# Tuning a minibinder's interface with adenylate kinase

The starting design is a 63-residue minibinder that rests two helices against adenylate kinase. Every structure and binding effect described here is inferred by computation, not observed in an experiment.

Target sequence: MKNKVVVIVGVPGVGSTTVTNKAIEELKKEGIEYKIVNFGTVMFEIAKEEGLVEHRDQLRKLPPEEQKRIQKLAGKKIAEMAKEFNIVVDTHSTIKTPKGYLPGLPAWVLEELNPDIIVLVEAENDEILMRRLKDETRQRDFESTEDIGEHIFMNRCAAMTYAVLTGATVKIIKNRDFLLDKAVQELIEVLK

Starting binder: MTNEERDALVERIIEAGYTYLRALLRRLQEDPTDEDKQAFDQEGRAVRLFLILVIFTADALRN

This is the structural model for those sequences.
């Protein structure tokens, strides 16, 4: 059977890392192994090895054509790993900037990565904002629940666009307050 | 009220809010009605929005 490439995304505070780690831990007990790979970390490793950056923050300062090239190489590297392992790619569906939303998986990345499944981990906007507020002290620059909702909407739209280009399925998993185990079970079924 | 006293009060309010949210969850675990599901969603949202308001208000009042 061919190994799987699964992209998992969610806005900050949604709990995607927790859901993913627990699902992979349970699958390992069943003899199904996944490696988790952060897309940005792979990009950083490539750029550092080539002498283009010393610190992760410098990636965004590279010329646009260099960023595109490194993105393609990261996608290729992950696809090579997928020949030996099932892969979960930890990344972004969209990136919110002051000038608007950027696609997290532009076409030149999708061509190389060729994901089988795109998982959107979601929760209610008020749940996400409360989780952010509980994890941080005295922050004043929090997004509103409406802004969080917009970001989730844009992530869904982008994910379906990625699916059109790759043939991947898009699965939404709701990580509601107190229902982590349900979300974990849903992800286990997707990753089987 | 000092910042420390205000922070302690906010923490108690958050704790009470989450106690109520856990009660809403318990209604879902034994053959929930549609009313139980609606309460989890609607009252849960109302409680969380109230807690968000409390947190932002307390931050705005810091000395």

On binder helix 1, Tyr18, Leu21, Arg22 and Leu25 gather around Phe178 in a target loop, whose neighbor Leu179 meets the binder's Leu25 and Phe40. Along helix 2, Asp41, Arg45 and Arg48 face a mostly acidic target patch of Glu124, Asp126, Glu127, Arg176 and Asp177. Farther along, binder Leu51, Ile52, Ile55 and Phe56 cover a target helix at Leu129, Met130 and Leu133.

Each round makes one substitution in the parent, the best design so far.

## The aromatic contact on helix 1

In round 1, it would seem that Y18E leaves predicted affinity lower. The binder's tyrosine lies against target Met130, Lys134 and Phe178, whereas glutamate only forms a salt bridge with Lys134. Binder Ile14 picks up Met130, but binder Arg48 and Ile52 lose it, and Arg48 also loses its bridge to target Asp177. The new charge pair apparently cannot replace the ring's packing, and Tyr18 stays.

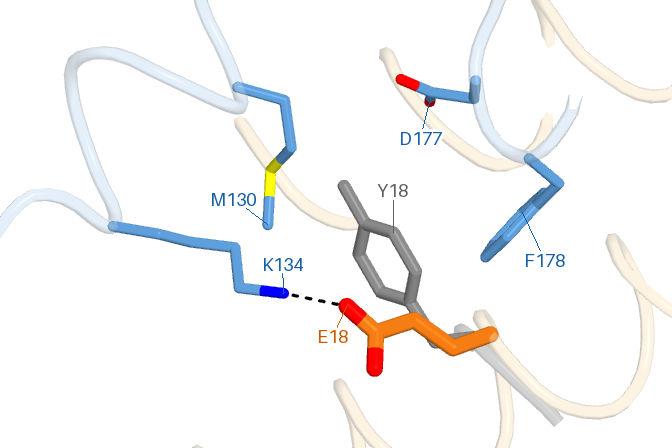
Y18E, with the old side chain in gray, the new one in orange, and target Met130, Lys134, Asp177 and Phe178 in blue. These views use one predicted model apiece and draw its polar contacts as dashes; the text goes by what most predictions agree on, which may be fewer bonds.

## The middle of helix 2

Relative to the parent, R48N in round 2 greatly weakens the modelled association. Binder Arg48 lies along target Asp126, Glu127 and Met130 and forms salt bridges with Asp126 and Asp177, despite the target's positive Arg176 nearby. Asparagine probably lacks both the reach and the charge for this site, and the variant cannot be placed reliably on the target.

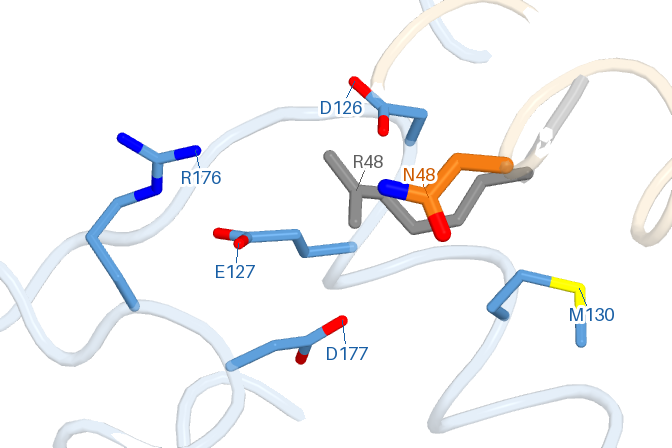
R48N overlaid on the parent's pose, with target Asp126, Glu127, Met130, Arg176 and Asp177.

The round 3 mutant, I52V, is predicted to be strongly affinity-reducing. Binder Ile52 nestles among target Asp126, Leu129, Met130 and Leu133. Valine is just one carbon smaller, yet no dependable binding arrangement emerges. This suggests that the site needs enough bulk to fill it, as well as nonpolar character.

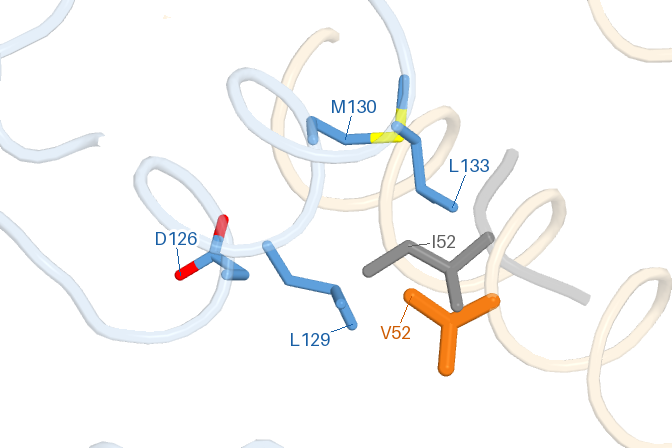
I52V among target Asp126, Leu129, Met130 and Leu133.

Following I52P in round 4, the complex shows severely impaired computed binding. The same hydrophobic contacts are at stake, and the binder's position is again uncertain. Proline also lacks the backbone NH that a helix uses for hydrogen bonding, so it may distort helix 2. Ile52 is kept.

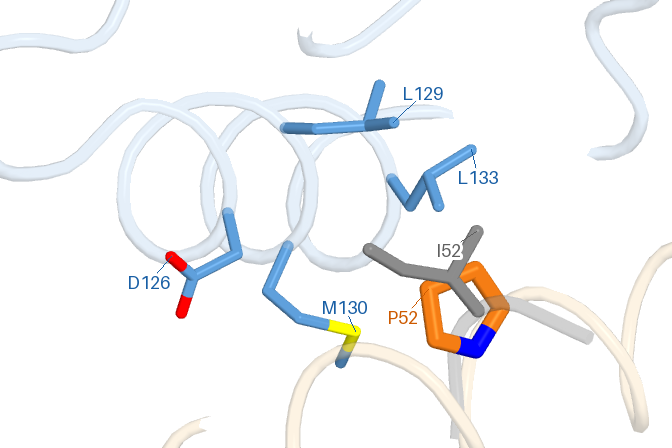
I52P superimposed on the parent's pose, with target Asp126, Leu129, Met130 and Leu133.

In round 5, R48E appears to leave predicted affinity far lower. It puts a negative charge where the binder's arginine pairs with target Asp126 and Asp177. Repulsion is a likely cause, though there is no trustworthy model of this complex to inspect.

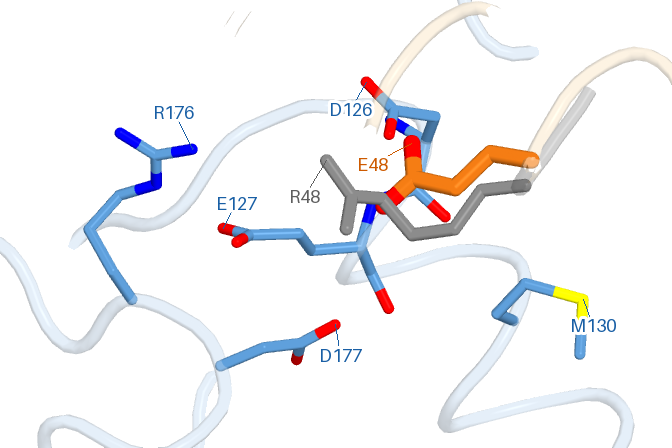
R48E laid onto the parent's pose, near target Asp126, Glu127, Arg176 and Asp177.

Compared with the parent, A46F in round 6 sharply weakens the predicted association. Binder Ala46 has no consistent contact with the target, and the variant finds no clear docking position, so the contacts do not explain the loss. The bulky ring might disturb the binder's own packing.

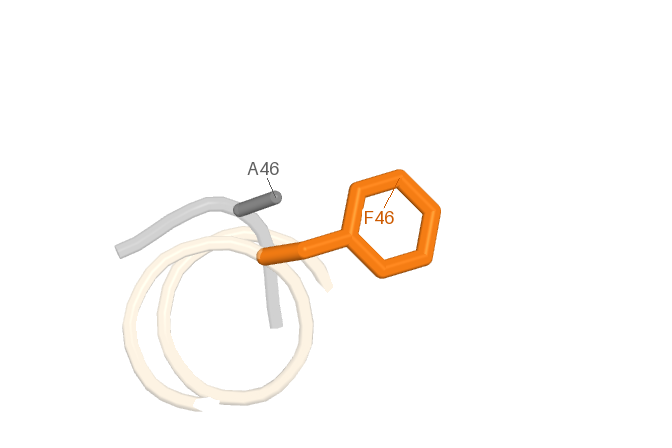
A46F, with no target residue close enough to draw.

Round 7's mutant, G44P, is classed by the predictions as strongly affinity-reducing. Binder Gly44 only grazes target Asp126, leaving little direct contact to lose. The variant's placement is unresolved, plausibly because proline bends the stretch of helix carrying binder Arg45 and Arg48.

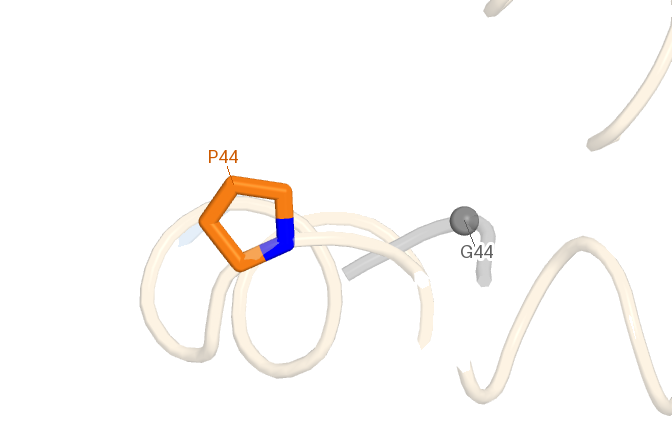
G44P on the parent's pose, with no target residue near enough to show.

After R45N in round 8, modelled binding is badly impaired. Binder Arg45 forms a salt bridge with target Glu124 and leans on Asp126. A short, neutral asparagine cannot supply that charge pair, which may be why no convincing complex results. The starting design is still the parent.

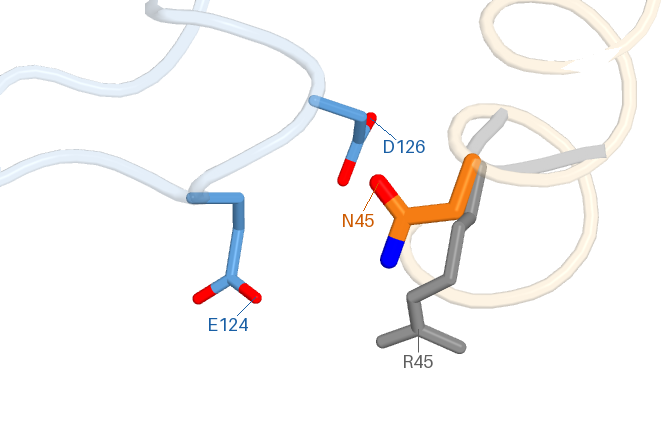
R45N overlaid on the parent's pose, with target Glu124 and Asp126.

## The Phe178 contact and the ends of helix 2

In round 9, it would seem that L21I leaves predicted affinity higher. Both leucine and isoleucine rest against target Phe178, but elsewhere binder Arg45 gains a salt bridge with target Asp126. Moving the side chain's branch closer to the backbone may subtly adjust how the helices sit. L21I is carried forward.

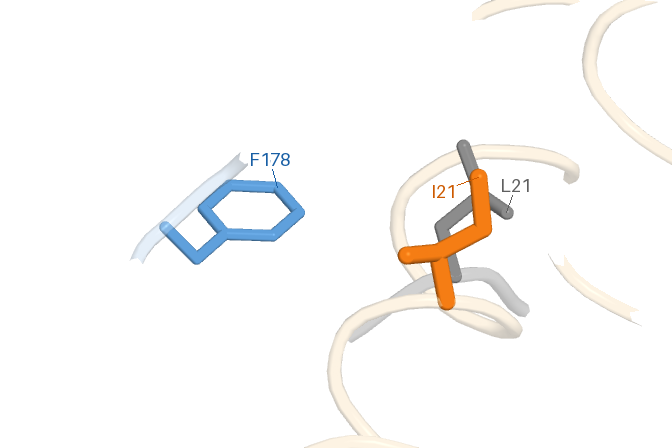
L21I beside target Phe178.

Relative to this new parent, D59W in round 10 hardly alters the computed association. Binder Asp59 here forms a salt bridge with target Arg140, while tryptophan instead contacts target Leu133, Gln139 and Phe142. The added packing seems to roughly offset the lost charge pair, and Asp59 stays.

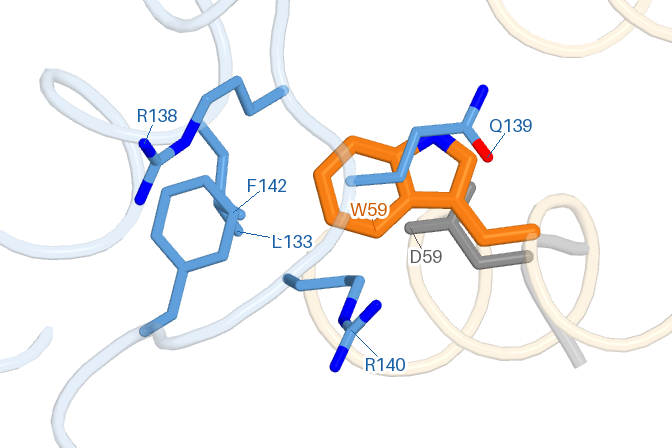
D59W with target Leu133, Arg138, Gln139, Arg140 and Phe142.

The round 11 mutant, D36S, is predicted to be affinity-enhancing. Neither side chain touches the target consistently, and binder Phe56 loses a contact it makes with target Phe142 in the parent, so the contacts offer no explanation. Removing a negative charge could ease the approach to an acidic surface. D36S joins L21I in the parent.

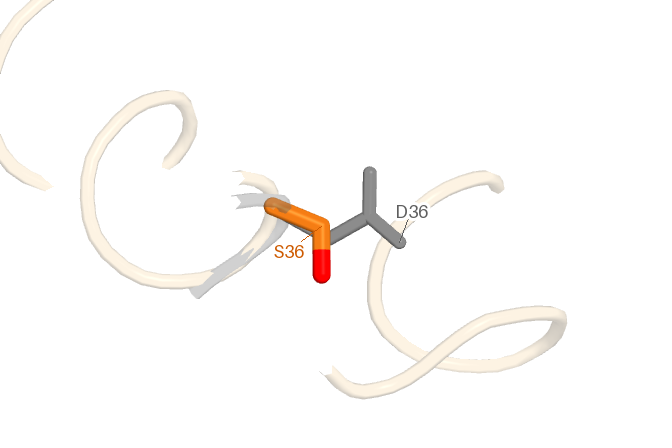
D36S, with no target residue close enough to appear.

## Helix 2 and the target's loops

Following R48M in round 12, the complex shows greatly impaired predicted binding. In this parent, binder Arg48 forms salt bridges with target Asp126, Glu127 and Asp177. Methionine keeps much of the length but none of the charge, and it yields no reliable placement. Together with R48N and R48E, this points to a need for positive charge.

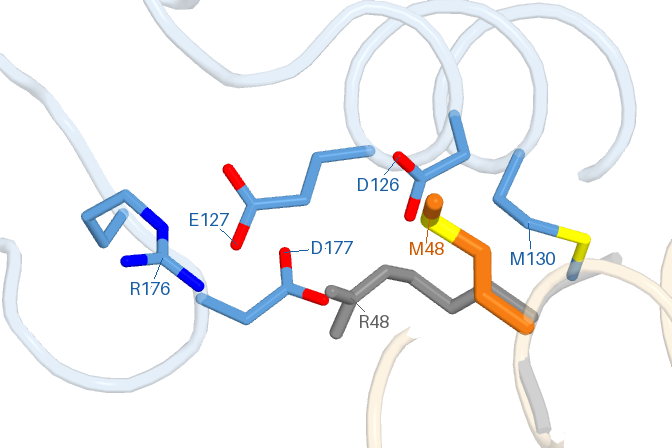
R48M laid onto the parent's pose, with target Asp126, Glu127, Met130, Arg176 and Asp177.

In round 13, F40P appears to leave computed affinity much lower. The ring of binder Phe40 sits against target Arg176 and Leu179. Proline removes that surface and may strain the helix too. With the variant's binding geometry uncertain, the two effects cannot be separated.

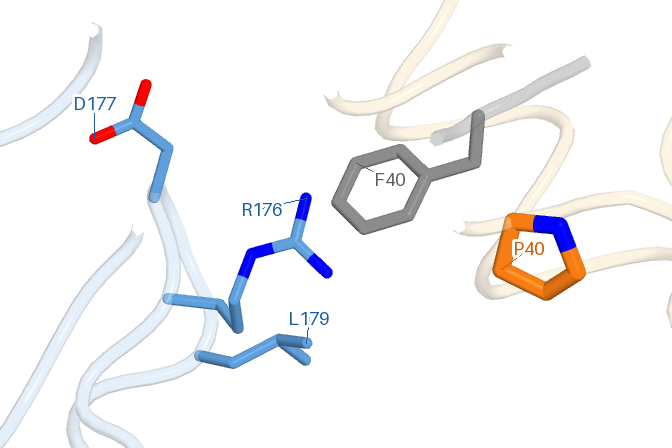
F40P superimposed on the parent's pose, with target Arg176, Asp177 and Leu179.

Against the parent, F40Y in round 14 leaves the modelled association about the same. Tyrosine preserves the packing with target Arg176 and Leu179 and adds a hydrogen bond to the backbone of Asp177. That bond may only repay the cost of taking the hydroxyl out of water. Phe40 is retained.

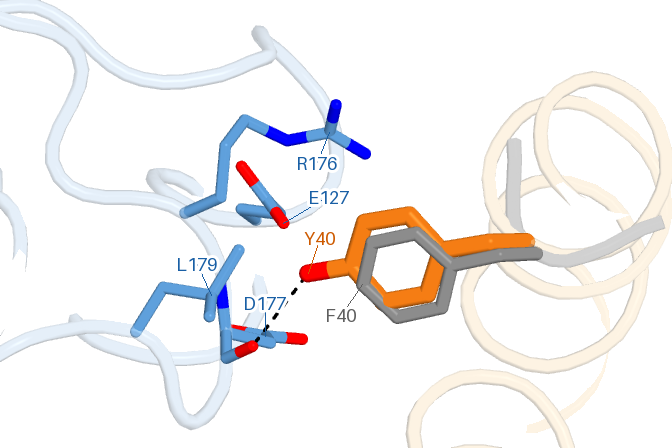
F40Y with target Glu127, Arg176, Asp177 and Leu179.

Round 15's mutant, D59E, is predicted to be essentially affinity-neutral. In this parent, binder Asp59 merely brushes target Arg138, and the longer glutamate finds no lasting partner. With the charge preserved, little seems to change at this edge, and Asp59 remains.

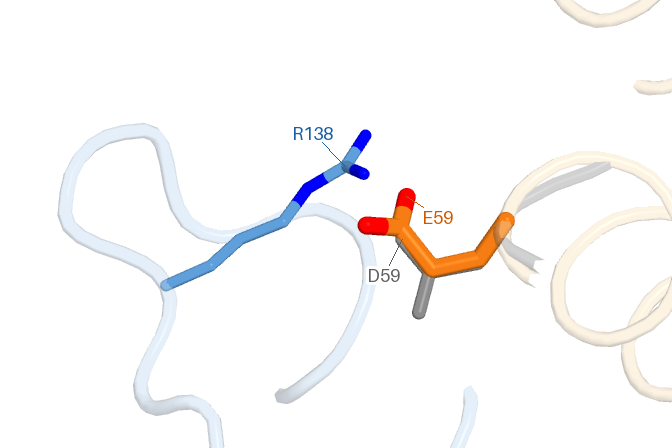
D59E near target Arg138.

## Helix 1 against the target's Phe178 loop

After Y18L in round 16, computed binding is severely impaired. The parent's Tyr18 spans target Met130 and Phe178, while leucine reaches only Phe178. Both replacements tried here lose Met130, suggesting that the ring is valuable because it links the target's helix and loop. Tyr18 is kept.

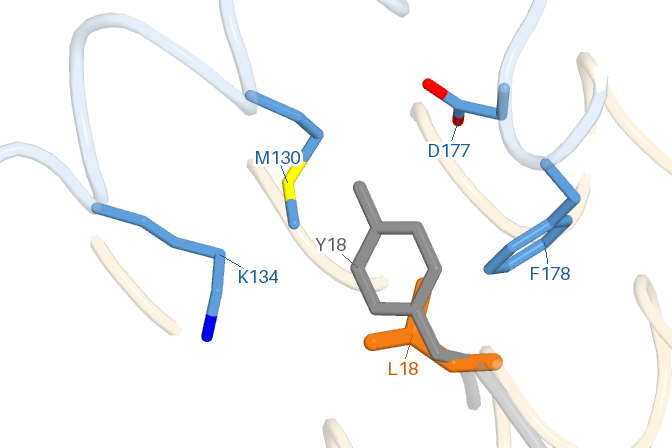
Y18L with target Met130, Lys134, Asp177 and Phe178.

In round 17, it would seem that L25A leaves predicted affinity higher. Binder Leu25 presses against target Phe178 and Leu179, whereas alanine only skims these and Asp177. Meanwhile, binder Gln29 comes to rest on Leu179. The smaller side chain may let this end of helix 1 settle against the loop. L25A is carried forward.

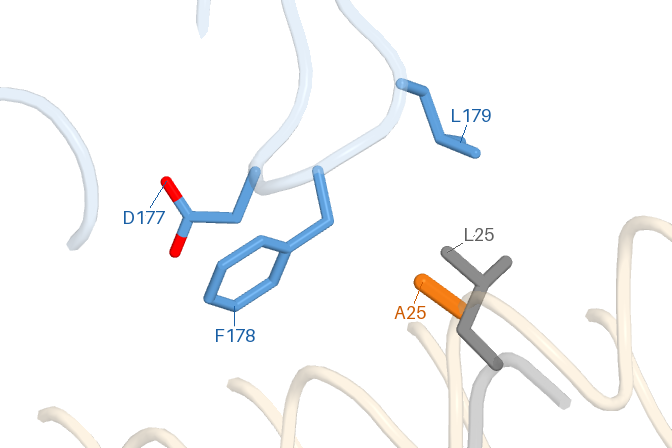
L25A beside target Asp177, Phe178 and Leu179.

## The interface as a whole

The best design of the series is L21I+L25A+D36S, which is predicted to bind far better than the start and has a confidently modelled interface.

Final binder: MTNEERDALVERIIEAGYTYIRALARRLQEDPTDESKQAFDQEGRAVRLFLILVIFTADALRN

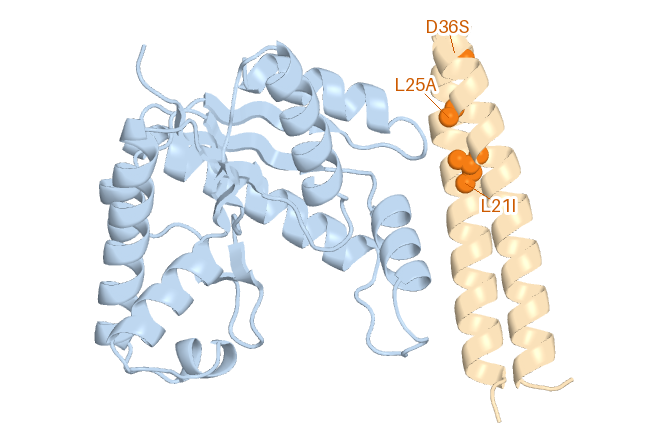
The final complex, with the target in pale blue, the binder in pale orange, and side chains that differ from the start as orange spheres.

Opposite the target's acidic patch, the predictions favor long, positive side chains: binder Arg45 pairs with target Glu124, and binder Arg48 with target Asp126, Glu127 and Asp177. Over the target's Leu129 and Met130, they favor the full bulk of binder Ile52. Binder Leu51, Ile55 and Phe56 extend that hydrophobic face, and Asp41 pairs with target Arg176, though these positions are not varied here.

Around the target's Phe178 and Leu179, the predictions favor tyrosine at binder position 18, isoleucine at 21, a small alanine at 25, and phenylalanine or tyrosine at 40. Away from the contacts, serine is preferred to aspartate at binder position 36, while position 59 at the rim accepts either an acid or tryptophan.

The changes to avoid, by these predictions, are neutralizing Arg45, neutralizing or reversing Arg48, trimming Ile52, removing the ring at 18, adding a bulky ring at 46, and putting proline into the binding stretch of helix 2.